The target was an Arm DNA-binding domain-containing protein from Alistipes, possibly a single domain of it. Its site was mostly helical, with leucines and aromatic side chains lying among charged ones.

Target sequence: MRSTFKVLFYLKKDKHKVQPVVPVMGRITVNGTISQFSAKLSVPPHLWEVKGGRAKGKSLEADRINRYLDNIRIQIGKHYQSICDRDGYVSADKVKNAYLGFSKRYKLLLELCDEFCKEYKNRIDVDRTIHSLFRYQTLRRDLSLLSVRTIKSRIYPLWNWISLLQRSLPPI

The starting design, a 68-residue minibinder: NYKEEEEKAKSFLIQILGPLKQELFELKKELKDEGDKMSKKEKKSLKKMISILEKMIEVVEEMIEELD

Computed backbone of the complex, before any changes:
Amino acid sequence: MRSTFKVLFYLKKDKHKVQPVVPVMGRITVNGTISQFSAKLSVPPHLWEVKGGRAKGKSLEADRINRYLDNIRIQIGKHYQSICDRDGYVSADKVKNAYLGFSKRYKLLLELCDEFCKEYKNRIDVDRTIHSLFRYQTLRRDLSLLSVRTIKSRIYPLWNWISLLQRSLPPI
Amino acid sequence: NYKEEEEKAKSFLIQILGPLKQELFELKKELKDEGDKMSKKEKKSLKKMISILEKMIEVVEEMIEELD
């Protein structure tokens, strides 16, 4: 094989603790380099199939877990391909950092939008119109709604916006 | 499904980039044209809004690039 790219999932076990759920870790392998990350997911050990790196069975919970893991594989694969296309050099750390960096950029964007709206609002009584503020508040709302769709489609648990998603998306 | 949601996110990010850049241009023009008439407090607030917009545009562009 001229190049390798793998994503594996496994349980992070702590021998000193008995817990009903255990964190899932991911491992990225690229051409002999290895990097590890938290999948931000905890699963009951009895549901976990070690050889397959996934939840076993056909239960609703197993299906949710496996869809979550499959979406992570898809996201990491896209970052791997994008780096290969742009940089000519790819490593497991580079792929991991790109995957994790998207969620940080999204959080930063929401914070910046909030700060802008706050500064704009402080100037309404001075030199800004309330109509323009409504436009930026609408942008902030649309960013939150888009990001919920995007994050949910990528199954990124730090961005649990279920209430916003139910308000902004039609029922299936 | 995942491709569709990713394309929707990218399309939205692209759609807002123009208005954000236009607002940045207008704020910079206001600072240049009216800056001498502003109080120190007003000028500082306007510069802060400009800085925030510059950072927002940069983050949006980086997110679009990551979705390519």

Nothing was tested at the bench, so all structures and binding effects are predictions. Below, residues numbered up to 68 are the binder's, except for the target's Phe5, and higher numbers are the target's.

The first candidate combined L27D and D68S. Leu27, on the first helix, only grazed the target's Phe116 and Arg128, and Asp68 had no lasting contact. The pair enhanced predicted affinity and became the working design. Asp27 formed a salt bridge with Arg128, and Glu23 settled against Phe116. Ser68 stayed free, so the new charge pair is the likelier cause, though it was not isolated.

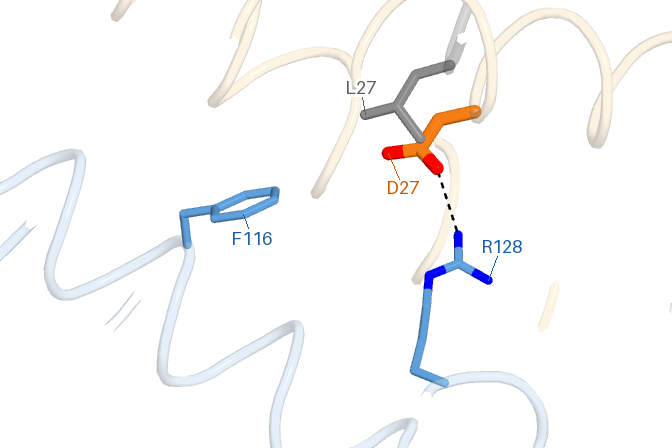
L27D beside target Phe116 and Arg128, with the old side chain gray, the new one orange and target residues blue. The close-ups each come from a single predicted structure, whose polar contacts are dashed; the discussion ignores those that don't recur across predictions.

Next came Y2F and F12M. Tyr2 hydrogen-bonded to Arg154, while Phe12 lay against Asp142, Leu143 and Leu146. Under these replacements the modelled interface became weaker. Phe2, lacking the hydroxyl, lost the bond and leaned on Tyr156, while Met12 kept the same neighbors. Either the missing hydroxyl or the trade of a rigid ring for a flexible chain could be responsible.

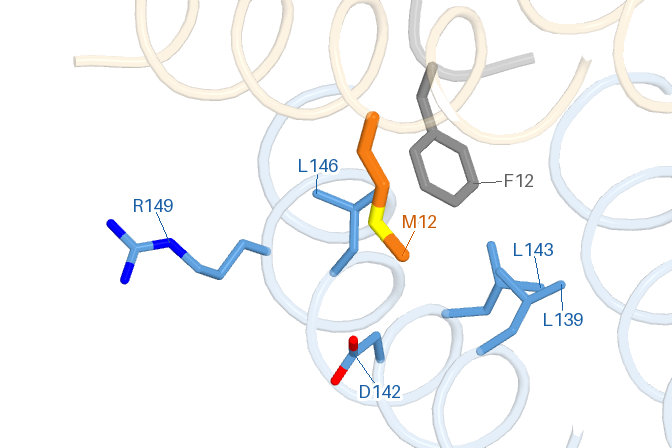
F12M among target Asp142, Leu143 and Leu146.

K3F and M63R changed a free lysine and a second-helix methionine nestled among Phe102, Arg105, Tyr106 and Leu109. In predicted binding, this candidate was far inferior to the working design. Arg63 retained only Phe102, which Leu67 lost. A positive charge probably sat poorly in this largely hydrophobic patch beside Arg105.

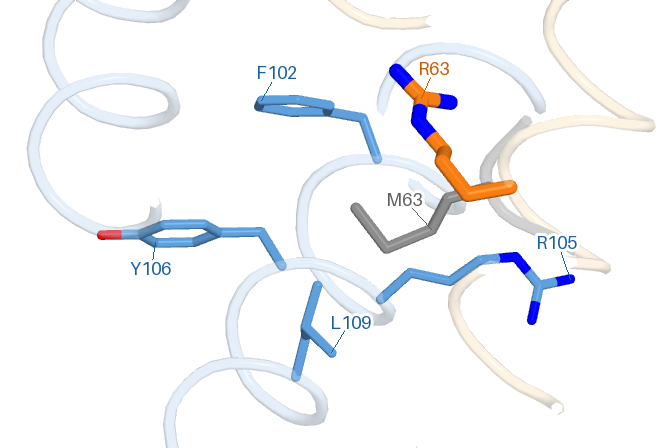
M63R with target Phe102, Arg105, Tyr106 and Leu109.

A9Q and E66L replaced an alanine just reaching Leu146 and a glutamate paired with Arg105. Together they appeared favorable to modelled binding and were carried forward. Gln9 rested against Phe102 and Leu146, and Leu66 against Gly101, Phe102 and Arg105. Leu13 also reached Phe102, while Glu23 and Glu26 paired with Arg167. Fuller burial of Phe102 may have helped outweigh the lost salt bridge.

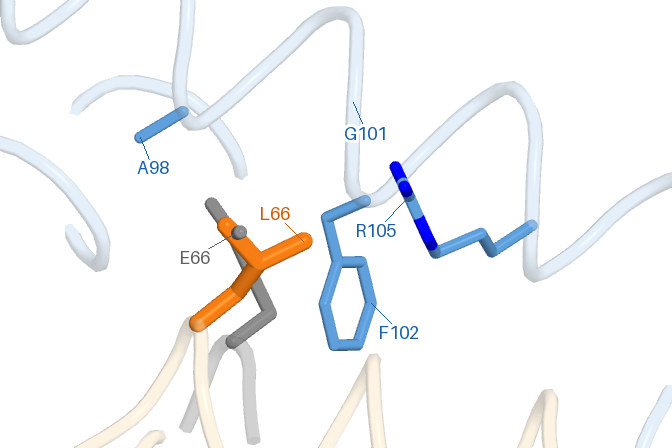
E66L near target Gly101, Phe102 and Arg105.

E23D shortened a glutamate that touched Phe116, hydrogen-bonded to Tyr136 and paired with Arg128 and Arg167. The replacement was neutral for predicted affinity and was not kept. Asp23 preserved the Tyr136 bond, lay against Arg167 and paired with Arg135, apparently an even exchange among neighboring arginines.

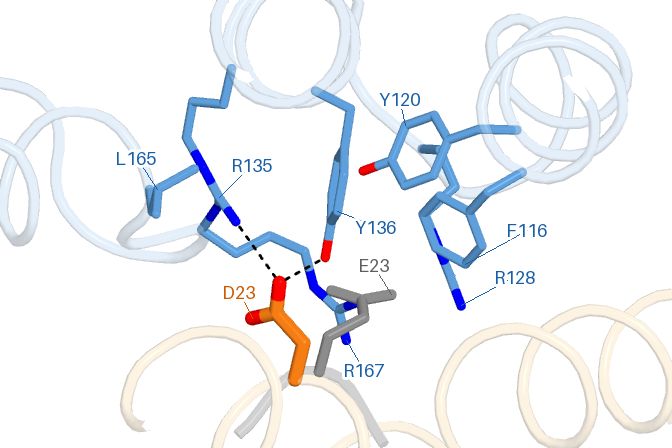
E23D among target Arg128, Arg135, Tyr136 and Arg167.

Q15L was tried with M63S. Gln15 brushed Tyr156, and Met63 occupied its patch between Phe102 and Leu109. The computed interface weakened. Leu15 found no stable partner and Ser63 reached only Phe102, suggesting that a small polar side chain left the patch underfilled.

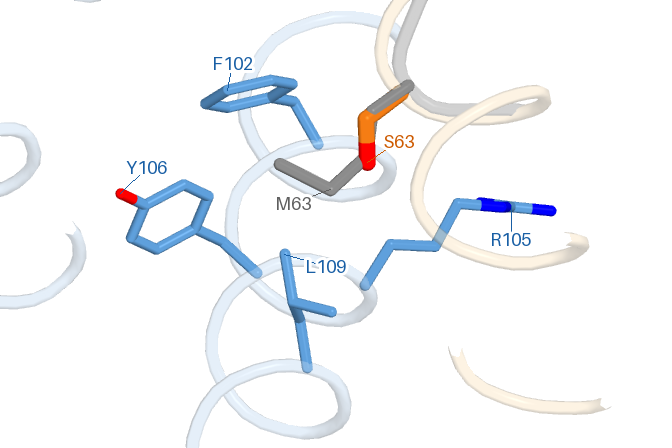
M63S facing target Phe102, Arg105, Tyr106 and Leu109.

E6R reversed the charge of a residue resting on Ser82. The candidate was predicted to bind better than the working design and took its place. Arg6 added a hydrogen bond to Ser82 and a salt bridge to Asp85, a carboxylate that glutamate would tend to repel, which plausibly explains the gain. Elsewhere, Tyr2 met the target's Phe5, Gln9 met Lys78 and Pro19 met Trp161, although some packing around Phe102 and Leu109 was lost.

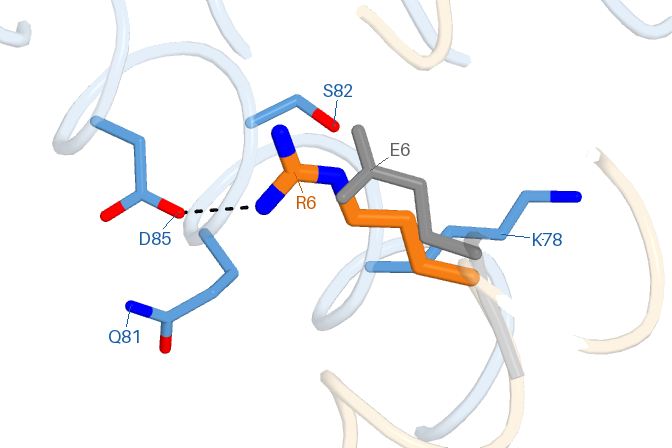
E6R beside target Ser82 and Asp85.

K48R and M56D both altered the second helix, where Lys48 paired with Glu119 and Met56 lay against Leu109, Leu112 and Cys113. The combination seemed highly unfavorable to predicted binding. The binder could not be placed reliably, so its new contacts are unknown. Since K48R conserved charge, forcing aspartate onto a hydrophobic surface is the likelier culprit.

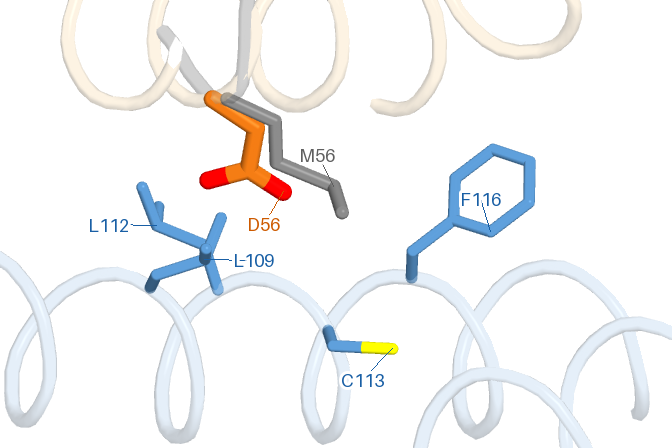
M56D, laid onto the earlier design's pose, with target Leu109, Leu112 and Cys113.

Q15M and Q22M replaced glutamines lying against Trp161 and Leu165, respectively. Predicted affinity was essentially unchanged, and neither was retained. Met15 skimmed Pro157 and Met22 had no regular partner, so the original contacts probably contributed little.

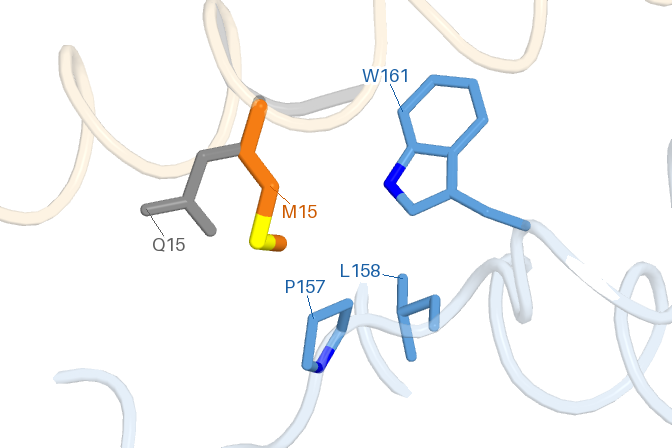
Q15M near target Pro157, Leu158 and Trp161.

Y2Q removed a ring that sat against the target's Phe5, Ile74 and Gly77. Under this replacement the modelled interface grew weaker. Gln2 held only Gly77, which suggests that a slender amide could not cover this nonpolar surface as tyrosine had.

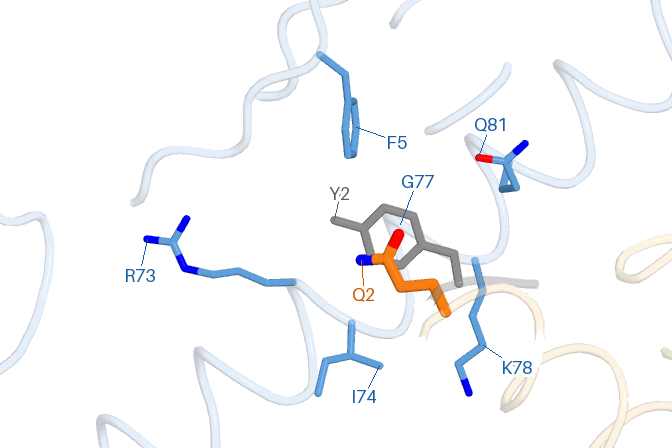
Y2Q with target Phe5, Ile74 and Gly77.

Y2R and F12N changed that same tyrosine and the phenylalanine lying across Asp142, Leu143 and Leu146. Expected binding was inferior to that of the working design. Arg2 made no lasting contact, Asn12 only grazed Leu164, and Arg6 lost its bond to Ser82. Removing both rings presumably loosened this end of the first helix.

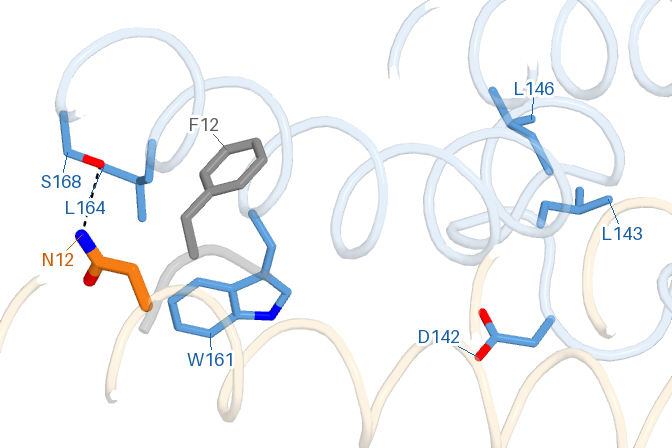
F12N near target Asp142, Leu143, Leu146 and Leu164.

Q22E came with E42H. Gln22 touched Leu165, while Glu42 touched Val126 and made a backbone hydrogen bond to Arg123. The pair seemed inconsequential for computed binding and was set aside. Glu22 lost its contact, but His42 kept both interactions, as is reasonable where a bond runs through the backbone.

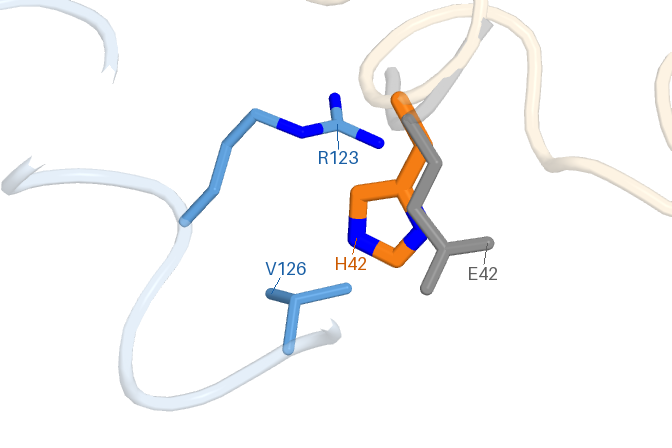
E42H beside target Arg123 and Val126.

Q9L and L13M followed. Gln9 hydrogen-bonded to Gln75, Lys78 and the backbone of Leu146, and Leu13 contacted Phe102 and Leu146. The replacements reduced predicted affinity. Leu9 lay against Phe102 and Leu146 but could not supply those bonds, and Met13 scarcely reached Leu143 and Leu146. Lost polar contacts and looser packing may both have mattered.

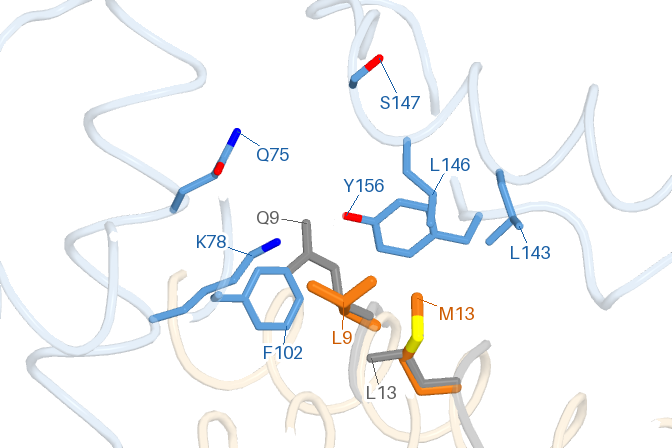
Q9L and L13M among target Gln75, Lys78, Phe102 and Leu146.

E23D returned alongside E62Q. Glu23 now engaged Phe116, Tyr136 and Arg167, and Glu62 paired with Arg105. The modelled interface became neither stronger nor weaker, so the working design stood. Asp23 bonded to Tyr136 and paired with Arg135 and Arg167, while Gln62 hydrogen-bonded to Arg105. Both apparently found adequate polar substitutes.

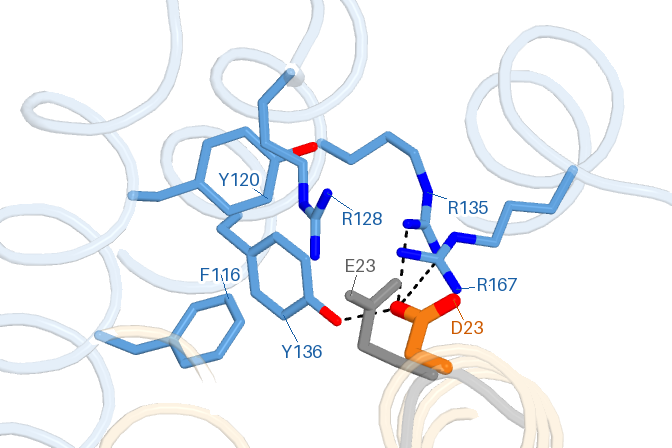
E23D with target Phe116, Arg135, Tyr136 and Arg167.

D27L and L67A removed an aspartate paired with Arg128 and Arg167 and a leucine resting on Lys78 and Phe102. The candidate fell below the working design in predicted binding. Leu27 touched Phe116 but gave up the salt bridges, and Ala67 kept only a backbone bond to Ser82. Either loss could explain the decline.

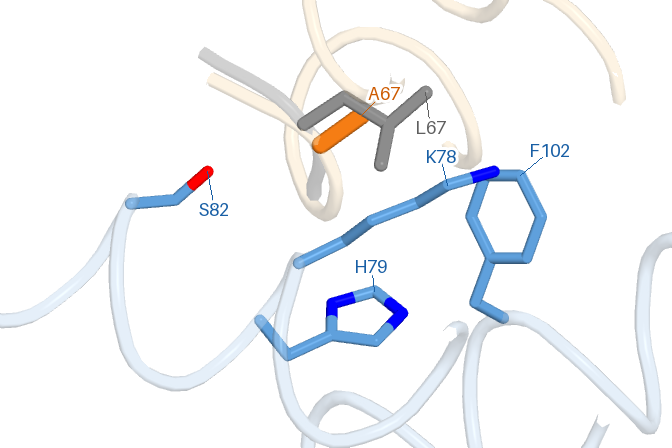
L67A near target Lys78, Ser82 and Phe102.

Q15H replaced the glutamine lying on Trp161. It appeared to make little difference to modelled binding and was not adopted. His15 leaned on Tyr156 instead, consistent with a position that needed no particular partner.

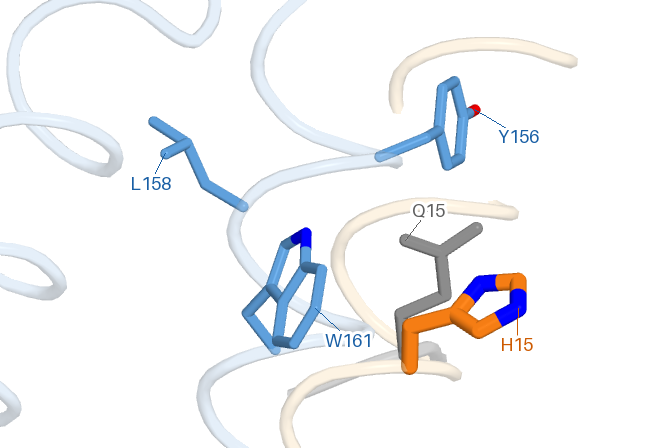
Q15H with target Tyr156, Leu158 and Trp161.

Y2R was then paired with V59F. Tyr2 covered the target's Phe5, Ile74 and Gly77, and Val59 sat against Arg105 and Leu108. The replacements sharply reduced predicted affinity. Arg2 merely brushed Gly77 and Lys78, while Phe59 contacted Leu108 and Leu112, and Leu13 lost Phe102. The bulky ring may have disturbed a close fit, compounding the loss of tyrosine.

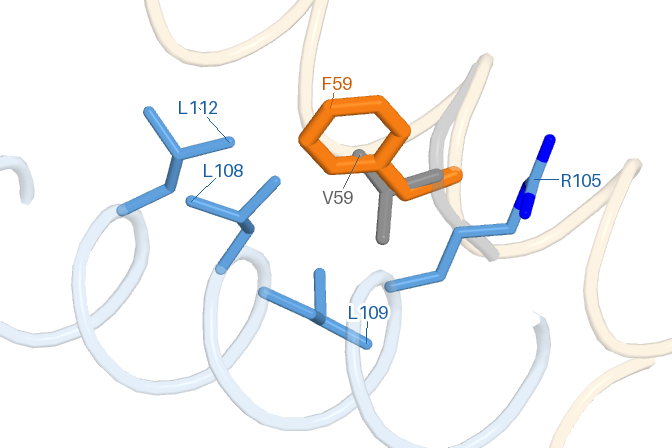
V59F among target Arg105, Leu108, Leu109 and Leu112.

E26Q and M63I changed a glutamate at the fringe of Leu165 and Arg167 and the methionine against Phe102, Arg105 and Tyr106. The computed interface became much weaker. Gln26 had no stable contact, yet Ile63 kept the methionine's partners and added Leu109, so local contacts do not explain the large drop. Tyr2, Glu5 and Gln9 each lost some packing, perhaps reflecting a shift of the binder.

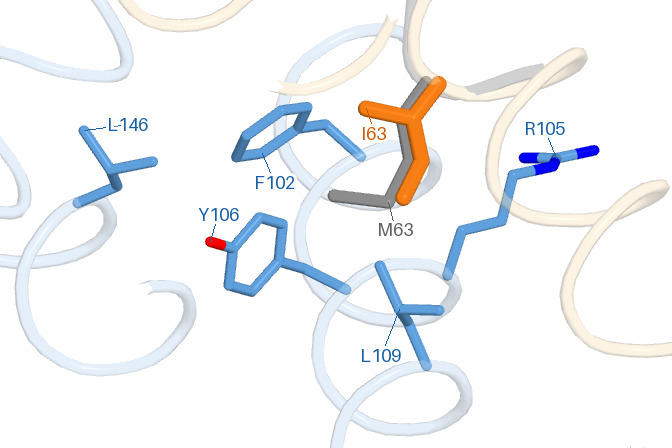
M63I with target Phe102, Arg105, Tyr106 and Leu109.

E5L replaced a binder glutamate that lay against Ile74 and hydrogen-bonded to Gln75. Predicted binding was on par with the working design, which was left unchanged. Leu5 only skimmed those residues, suggesting that the hydrogen bond was worth little.

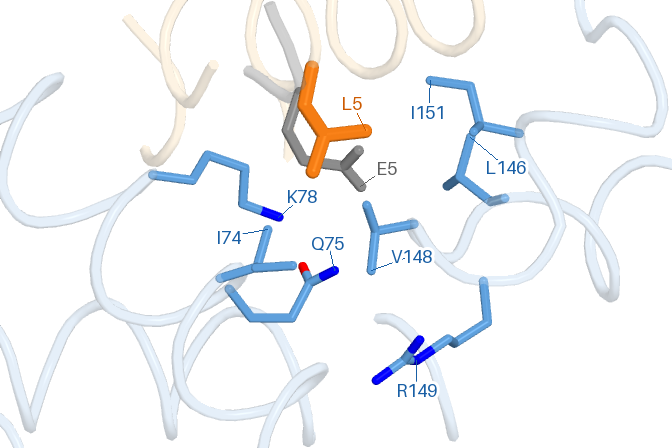
E5L beside target Ile74 and Gln75.

The best design carried E6R, A9Q, L27D, E66L and D68S. Its interface was confidently modelled, and it was predicted to bind far better than the start.

Final sequence: NYKEEREKQKSFLIQILGPLKQELFEDKKELKDEGDKMSKKEKKSLKKMISILEKMIEVVEEMIELLS

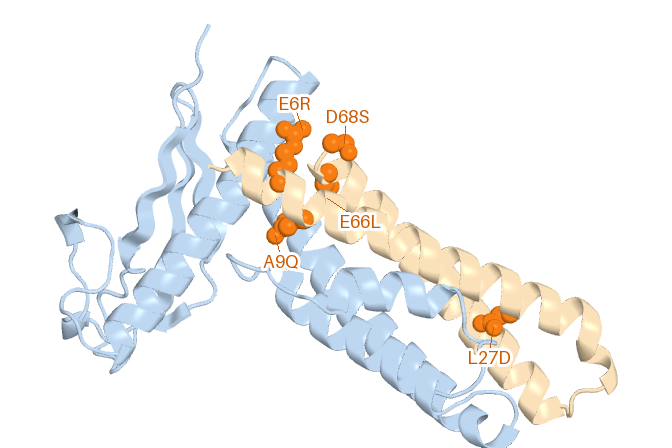
The final complex, with the target pale blue, the binder pale orange and side chains that differ from the start as orange spheres.

The predictions favor a binder whose second helix lays a hydrophobic face, formed by Met49, Ile52, Met56, Val59, Met63, Leu66 and Leu67, along the target from Phe102 to Tyr120. On the first helix, they favor tyrosine at position 2 against the target's Phe5 and Ile74, with Phe12 and Leu13 around Leu146. The preferred polar residues complement their surroundings: arginine at 6 facing Asp85, glutamine at 9 bonding to Gln75 and Lys78, and acids at 23 and 27 facing the target's arginines. Binder positions 5, 15, 22, 42 and 62 appear more forgiving.

The predictions argue against losing the aromatic residues at 2 and 12, putting charge at 56, enlarging 59, trimming 67 or replacing Met63, even with isoleucine. Of these warnings, only the one for Tyr2 rests on an isolated replacement, and the others are inferred from pairs.